# Designing a nanobody against ribosome-binding factor A

The target is ribosome-binding factor A from Zetaproteobacteria: MKNQKSPALGRFQSDMHRLLTTVLQRDIDDPMLRGIIVTRFELGDENGVGIAFIHSLLPVEKKECISRLNRMSPHILHKLRKALPKRRMPSLQFRWDDKLDESQQLLDTMKTLSRG

The starting nanobody, numbered sequentially along its chain: EVQLVESGGGLVQAGESLRLSCAASGSLSDAIAMGWYRQPPGKQREGVAAIMITGKTVYAESVKGRFAISKANAKNTVYLQMNSLRPEDTAVYYCKVFKPYNAYWGQGTQVTVSS

In silico complex, binder last:
Amino acid sequence: MKNQKSPALGRFQSDMHRLLTTVLQRDIDDPMLRGIIVTRFELGDENGVGIAFIHSLLPVEKKECISRLNRMSPHILHKLRKALPKRRMPSLQFRWDDKLDESQQLLDTMKTLSRG
Amino acid sequence: EVQLVESGGGLVQAGESLRLSCAASGSLSDAIAMGWYRQPPGKQREGVAAIMITGKTVYAESVKGRFAISKANAKNTVYLQMNSLRPEDTAVYYCKVFKPYNAYWGQGTQVTVSS
Repeated sequence: MKNQKSPALGRFQSDMHRLLTTVLQRDIDDPMLRGIIVTRFELGDENGVGIAFIHSLLPVEKKECISRLNRMSPHILHKLRKALPKRRMPSLQFRWDDKLDESQQLLDTMKTLSRG
Repeated sequence: EVQLVESGGGLVQAGESLRLSCAASGSLSDAIAMGWYRQPPGKQREGVAAIMITGKTVYAESVKGRFAISKANAKNTVYLQMNSLRPEDTAVYYCKVFKPYNAYWGQGTQVTVSS
């Protein structure tokens, strides 16, 4: 079961990713959050939890950014339900996308070494 | 899988303008955002301007009103128009593309603004 994803699941995750991106850009006025992006959205295996992974195009304190987004989760989910009224909606959780930070750090280190 | 090549850097006087280009080899159809970062001498790399898949633009406070980001989807290219340049804008400027699970950087182009 976990080894196979239906086309409908993939479409739902893509739709959620696009819709979340739109909601966050239109409906969030918080200056700390003006540069955030949803790098990916994944529906978890258990209890219908959707995880939106976040990065920022501008400097931000990661913990505070995620804390503010998670406090806004019920409001954001309400807007998603209005946009997809016939879909069963997961609960919504925001997490920082640490993999992008690790990749950037590694690439910077490699560039320094190749110049040496 | 995506290679980015910046161009348009150089040496200019304070108050002048430059236009940076970032040409992508490979598809940008699934890009989440594209943007410009810069690394001033002896400082950490910092975000300058970005454009999201929705067309929304964001700017660092230090460049608002002076810089403008745009994209030409048909040319697979992102631009940074830099007006009213100042010595503190001196940096290596990098293009970055965010995709799901990955980000890609260009090699950088030097911008030097003399007083």

All structures and binding outcomes here are computed predictions, and none comes from an experiment.

## Around the target's strands and Leu57

Problem, round 1: The binder's Ile32 (CDR1) rests against target His17, Ile37 and Thr39, and its Tyr101 (CDR3) against target Arg40. What does I32Y/Y101Q do?

Solution: The pair is predicted to be strongly deleterious, so the starting design stays. The model cannot place the nanobody reliably. Tyrosine may be too bulky at position 32, but either mutation could be responsible.

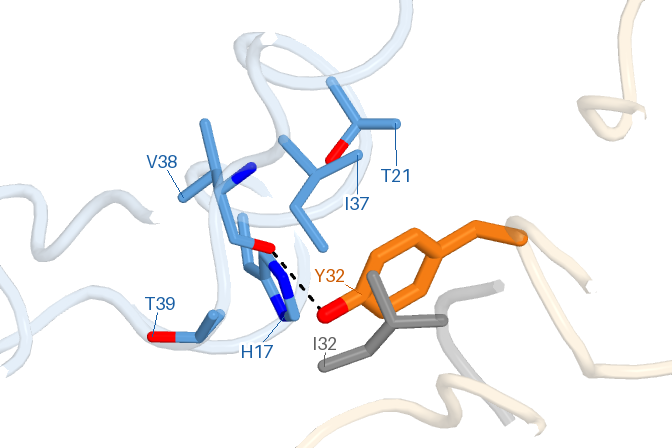
I32Y near target His17, Ile37 and Thr39, with the old side chain gray, the new one orange and target residues blue. In every panel, a dashed line is a polar contact in that particular model; the text follows the consensus of the predictions, so the two can differ.

Problem, round 2: In CDR2, Thr54 touches and hydrogen-bonds to target Gln25, while Val58 leans on target Leu57. How does T54Q/V58I fare?

Solution: It ranks lower than the start and is dropped. Gln54 only grazes Gln25, and Ile58 meets target Leu58 instead of Leu57. The longer glutamine may be poorly placed to make threonine's hydrogen bond.

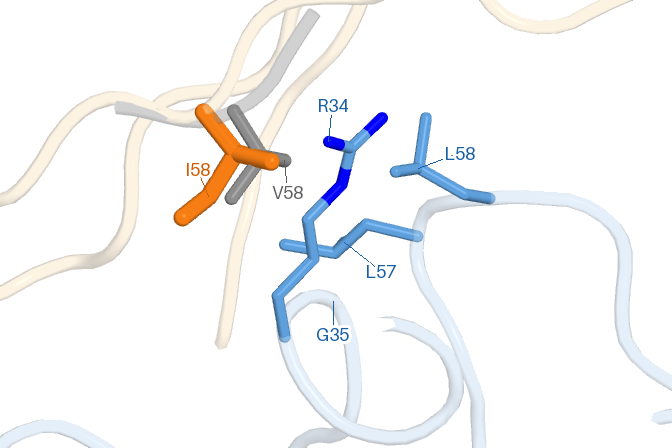
V58I beside target Arg34, Leu57 and Leu58.

Problem, round 3: Ala33 in CDR1 sits against target Leu57, and Tyr59 in CDR2 brushes target Arg34 and Leu58. What follows from A33V/Y59M?

Solution: This variant is much less likely to bind, by the model, and is discarded. No dependable complex emerges, so crowding of Leu57 by the branched valine is only a guess.

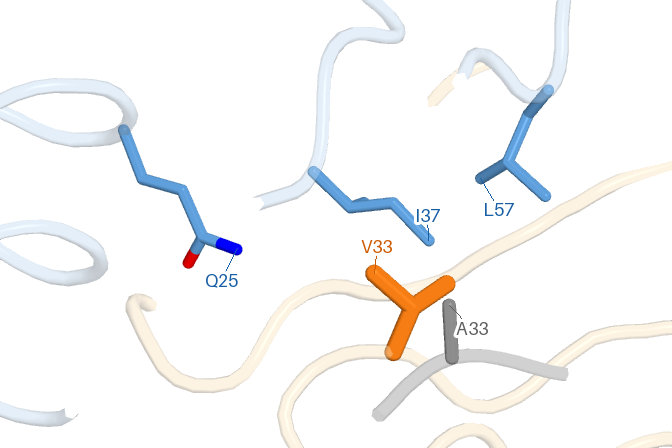
A33V with target Gln25, Ile37 and Leu57.

## CDR3 and its neighbors on the target

Problem, round 4: In CDR3, Lys96 just reaches target Gln104, and Tyr101 lies along target Arg40. What is the effect of K96Q/Y101R?

Solution: The design is predicted to bind more weakly than the start, which is retained. Gln96 stays marginal. Arg101 keeps the Arg40 contact and adds a main-chain hydrogen bond with target Thr39 and a salt bridge with Glu42. However, it brings positive charge near target Lys5 and Arg40, and repulsion may outweigh those gains.

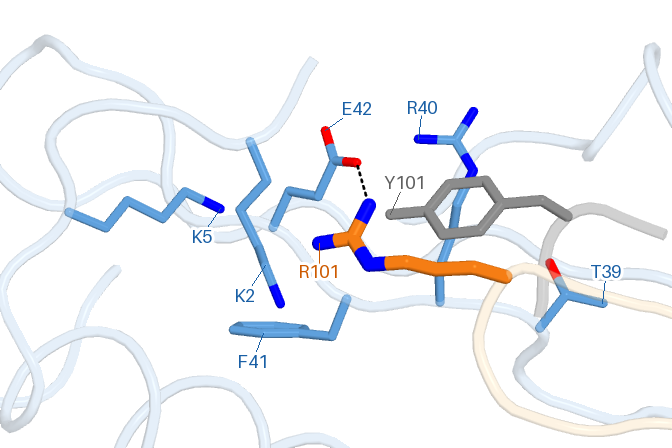
Y101R among target Lys5, Thr39, Arg40 and Glu42.

Problem, round 5: Lys96 has only its faint contact with target Gln104, and Pro100, also in CDR3, skims target Thr39. What happens with K96L/P100V?

Solution: The mutations are predicted to be deleterious, leaving the start as the best design so far. The binding arrangement becomes uncertain, so contacts offer no explanation. Either original residue might help shape the loop.

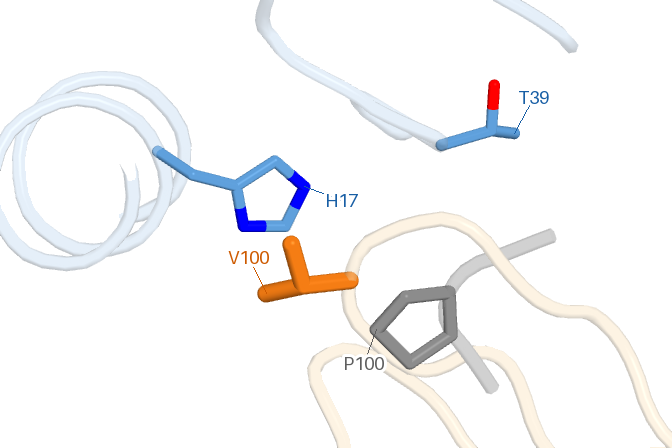
P100V near target His17 and Thr39.

Problem, round 6: Lys56 in CDR2 lies against target Gln25, and Tyr101 against target Arg40. How does K56R/Y101G compare?

Solution: It is predicted to bind more tightly and becomes the best design so far. Arg56 rests on target Gln25 and Arg34 and hydrogen-bonds to the backbone of both, despite sharing Arg34's charge. Gly101 forms a main-chain hydrogen bond with target Thr39. Arginine's broad guanidinium group probably suits the backbone carbonyls, while glycine makes the bond seen in round 4 without adding charge. Both mutations carry forward, their separate contributions unknown.

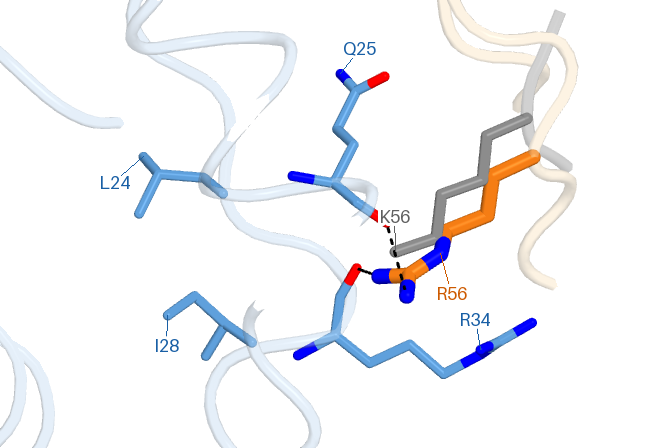
K56R beside target Leu24, Gln25 and Arg34.

## The edges of CDR2 and CDR3

Problem, round 7: In the updated CDR2, the backbone of Thr57 hydrogen-bonds to target Arg34, and Tyr59 lightly touches target Leu58. What does T57S/Y59M bring?

Solution: Predicted binding is worse, and neither mutation is kept. Ser57 has no lasting contact and Met59 remains peripheral, although binder Thr54 now meets target Arg26. Threonine's branched side chain may help hold the backbone at 57 in place for its bond.

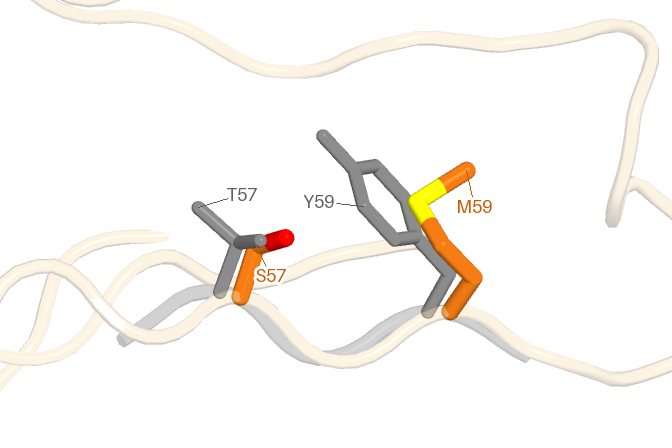
T57S/Y59M, with no target residue near enough to be drawn.

Problem, round 8: Binder Lys96 now has no stable partner on the target, while Pro100 sits against target His17. Where does K96V/P100S rank?

Solution: It ranks lower than the best design so far and is set aside. Neither new residue holds a target contact. Binder Phe98 loses target His55 and Val58 loses Leu58, while Met52 gains Ile37 and Thr54 gains Thr22. Removing proline's rigid ring may loosen CDR3.

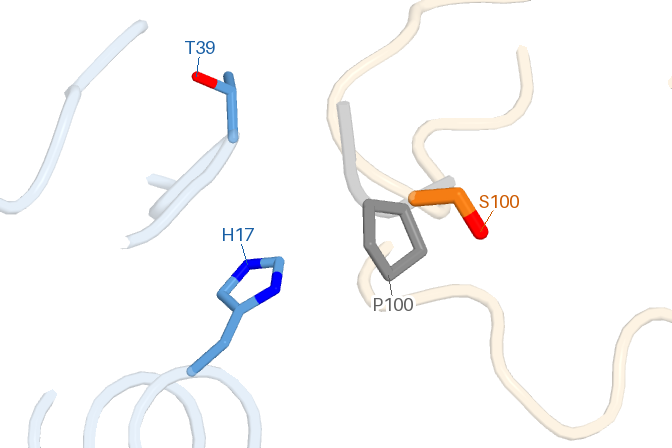
P100S with target His17 and Thr39.

## The target's helices and the adjoining hydrophobic patch

Problem, round 9: Binder Ile32 covers target His17, Ile37 and Thr39, and Arg56 bonds to the backbone of target Gln25 and Arg34. What comes of I32N/R56N?

Solution: The variant is predicted to bind far more weakly and is dropped. Asn32 touches and hydrogen-bonds to His17, but Asn56 hardly reaches Gln25. The nanobody shifts, gaining contacts elsewhere while its Ala50 and Met52 leave target Leu57. Asparagine is probably too short to replace Arg56, though the change at 32 may contribute.

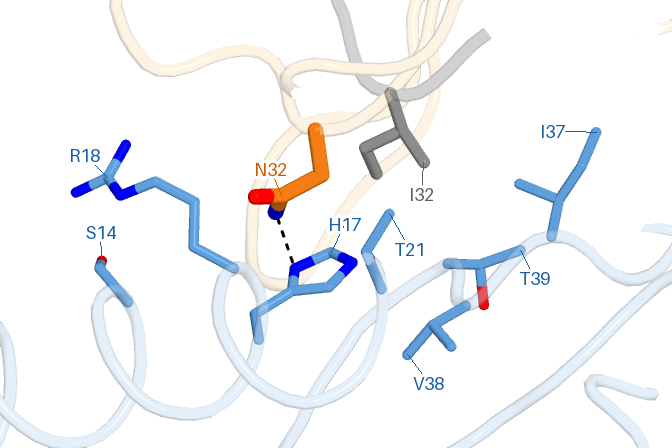
I32N among target His17, Arg18, Ile37 and Thr39.

Problem, round 10: Binder Thr54 bonds to target Gln25 through both side chain and backbone. Phe98 in CDR3 nestles among target Ile37, His55, Leu57 and Leu100. What does T54S/F98P do?

Solution: The model finds it much less likely to bind and settles on no clear arrangement, so it is rejected. Proline probably cannot fill the largely hydrophobic space occupied by the phenyl ring, and it may bend the loop.

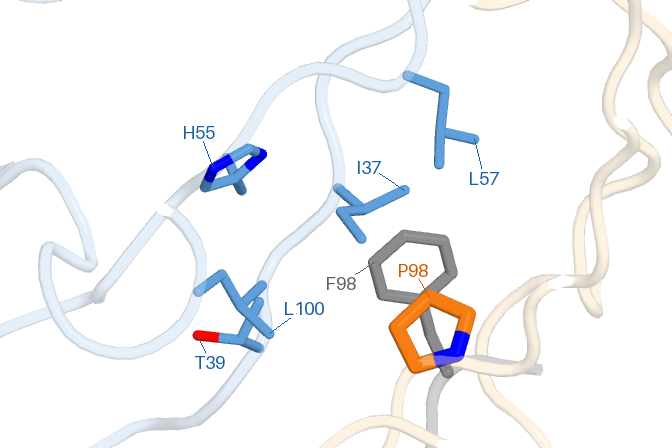
F98P with target Ile37, His55, Leu57 and Leu100.

Problem, round 11: Met52 in CDR2 spans target Gln25, Gly35 and Leu57, while Tyr59 grazes target Leu58. How does M52T/Y59R turn out?

Solution: It ranks far lower and is not carried forward. Thr52 retains only Gln25, and Arg59 scarcely meets Leu58. The nanobody moves, and the backbone of Thr54 loses its bond to Gln25. Methionine's long, flexible side chain seems to bridge a gap that threonine cannot.

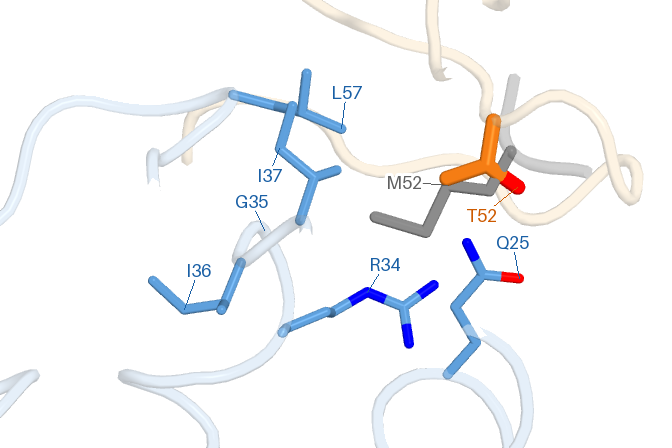
M52T near target Gln25, Gly35 and Leu57.

Problem, round 12: Binder Arg56 engages target Gln25 and Arg34, and Pro100 rests on target His17. What is predicted for R56K/P100V?

Solution: The pair is predicted to be deleterious, so the round 6 design stays. Lys56 keeps only a bond to the backbone of Arg34, and Val100 contacts target Arg40 instead of His17. Positive charge alone apparently does not reproduce arginine's contacts.

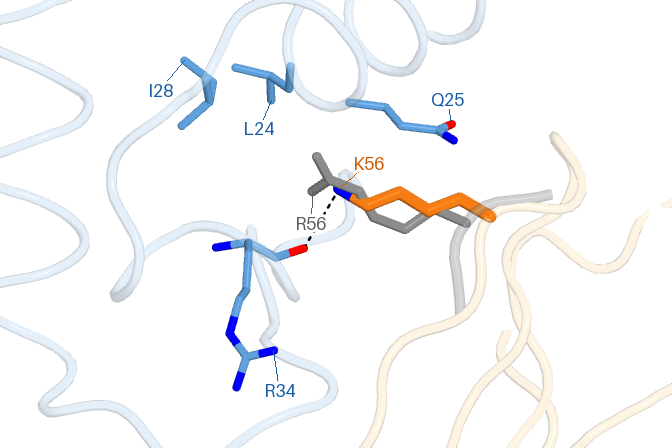
R56K beside target Gln25, Ile28 and Arg34.

Problem, round 13: Binder Thr54 and Arg56 both touch and hydrogen-bond to target Gln25, and Arg56 also holds target Arg34. What about T54S/R56K?

Solution: This design is predicted to bind much worse and is discarded. Ser54 preserves the hydrogen bonds but no longer fits closely against Gln25, and Lys56 again bonds only to Arg34. Although each mutation is conservative, together they may leave Gln25 too loosely held.

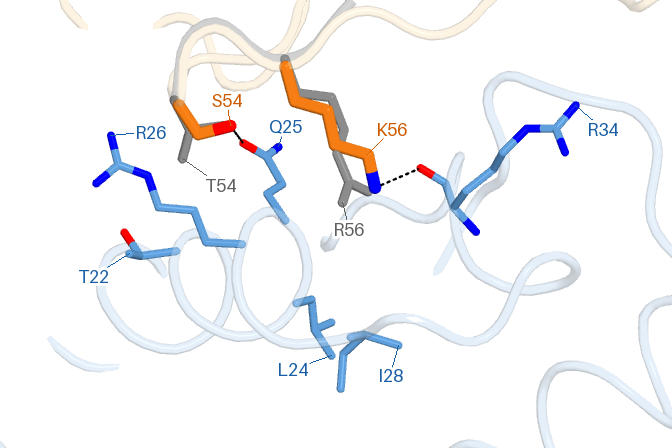
T54S/R56K with target Gln25, Arg26 and Arg34.

Problem, round 14: Ile53 in CDR2 makes glancing contact with target Thr21 and Gln25, and Lys96 has no regular target partner. How does I53F/K96L fare?

Solution: It ranks far below the best design so far and is dropped. Phe53 lies against target Thr21, Thr22 and Gln25, bonding to Gln25 through its backbone, while Leu96 brushes target Leu57. However, binder Thr54 loses its close fit and backbone bond to Gln25, and Arg56 its bond to Arg34. The new contacts may displace more valuable ones.

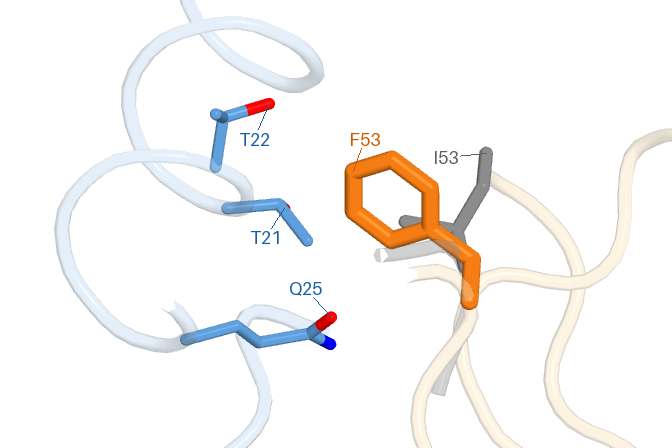
I53F near target Thr21, Thr22 and Gln25.

Problem, round 15: Binder Arg56 links target Gln25 and Arg34, while Phe98 contacts target Ile37, His55, Leu57 and Leu100. What results from R56I/F98M?

Solution: Predicted binding is far weaker, with no trustworthy placement, and neither mutation is kept. Isoleucine's side chain cannot donate hydrogen bonds and methionine lacks a flat aromatic face, so either loss could matter.

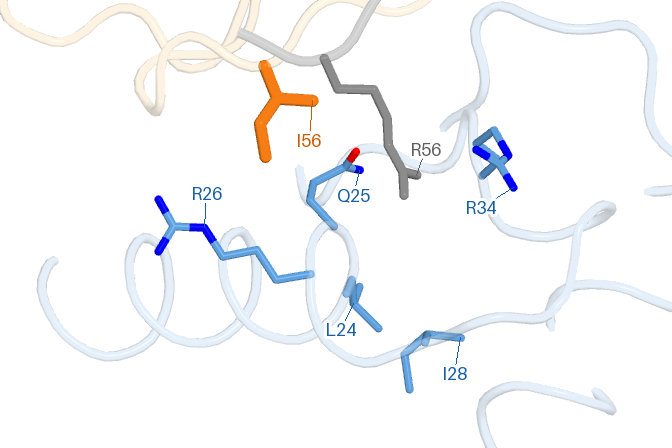
R56I beside target Leu24, Gln25 and Arg34.

Problem, round 16: Binder Ile32 lies against target His17, Ile37 and Thr39, and Asn102 in CDR3 has no persistent target contact. What does I32D/N102E do?

Solution: The pair is predicted to be beneficial, and both mutations are kept. Asp32 hydrogen-bonds to His17 and forms a salt bridge with target Arg18, while Glu102 stays unengaged. Binder Met52 gains target Ile37, and Thr54 loses its backbone bond to Gln25. The salt bridge, unavailable to asparagine in round 9, is a plausible reason, though a contribution from N102E cannot be excluded.

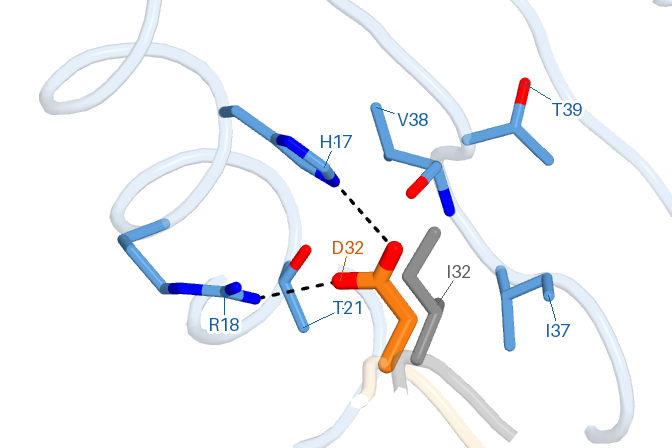
I32D among target His17, Arg18, Ile37 and Thr39.

## The interface as a whole

The best design overall carries I32D/K56R/Y101G/N102E: EVQLVESGGGLVQAGESLRLSCAASGSLSDADAMGWYRQPPGKQREGVAAIMITGRTVYAESVKGRFAISKANAKNTVYLQMNSLRPEDTAVYYCKVFKPGEAYWGQGTQVTVSS

It ranks far higher than the start, and its interface is predicted with moderate confidence.

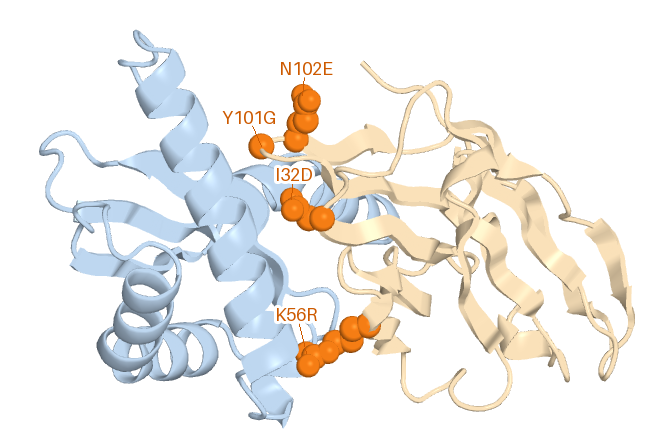
The final complex, with the target pale blue, the binder pale orange and side chains that differ from the start as orange spheres.

The predictions favor a binder that covers target Ile37 and Leu57 with nonpolar side chains: aromatic Phe98, long Met52, small Ala33 and Ala50, and Val58. Beside this patch, they favor Thr54 and Arg56, which combine close packing with hydrogen bonds around target Gln25 and Arg34, supported by the backbone of Thr57.

Near target His17 and Arg18, the preferred design has a short acidic side chain at binder position 32 and proline at 100. Glycine at 101 pairs with the backbone of target Thr39. Since mutations come in pairs, each single-position preference is an inference.

The predictions disfavor designs with aromatic bulk at binder position 32 or 53, a larger residue at 33, or positive charge at 101 near target Lys5 and Arg40. They also argue against giving up Met52, Thr54, Arg56 or Phe98, even where the replacement is chemically similar.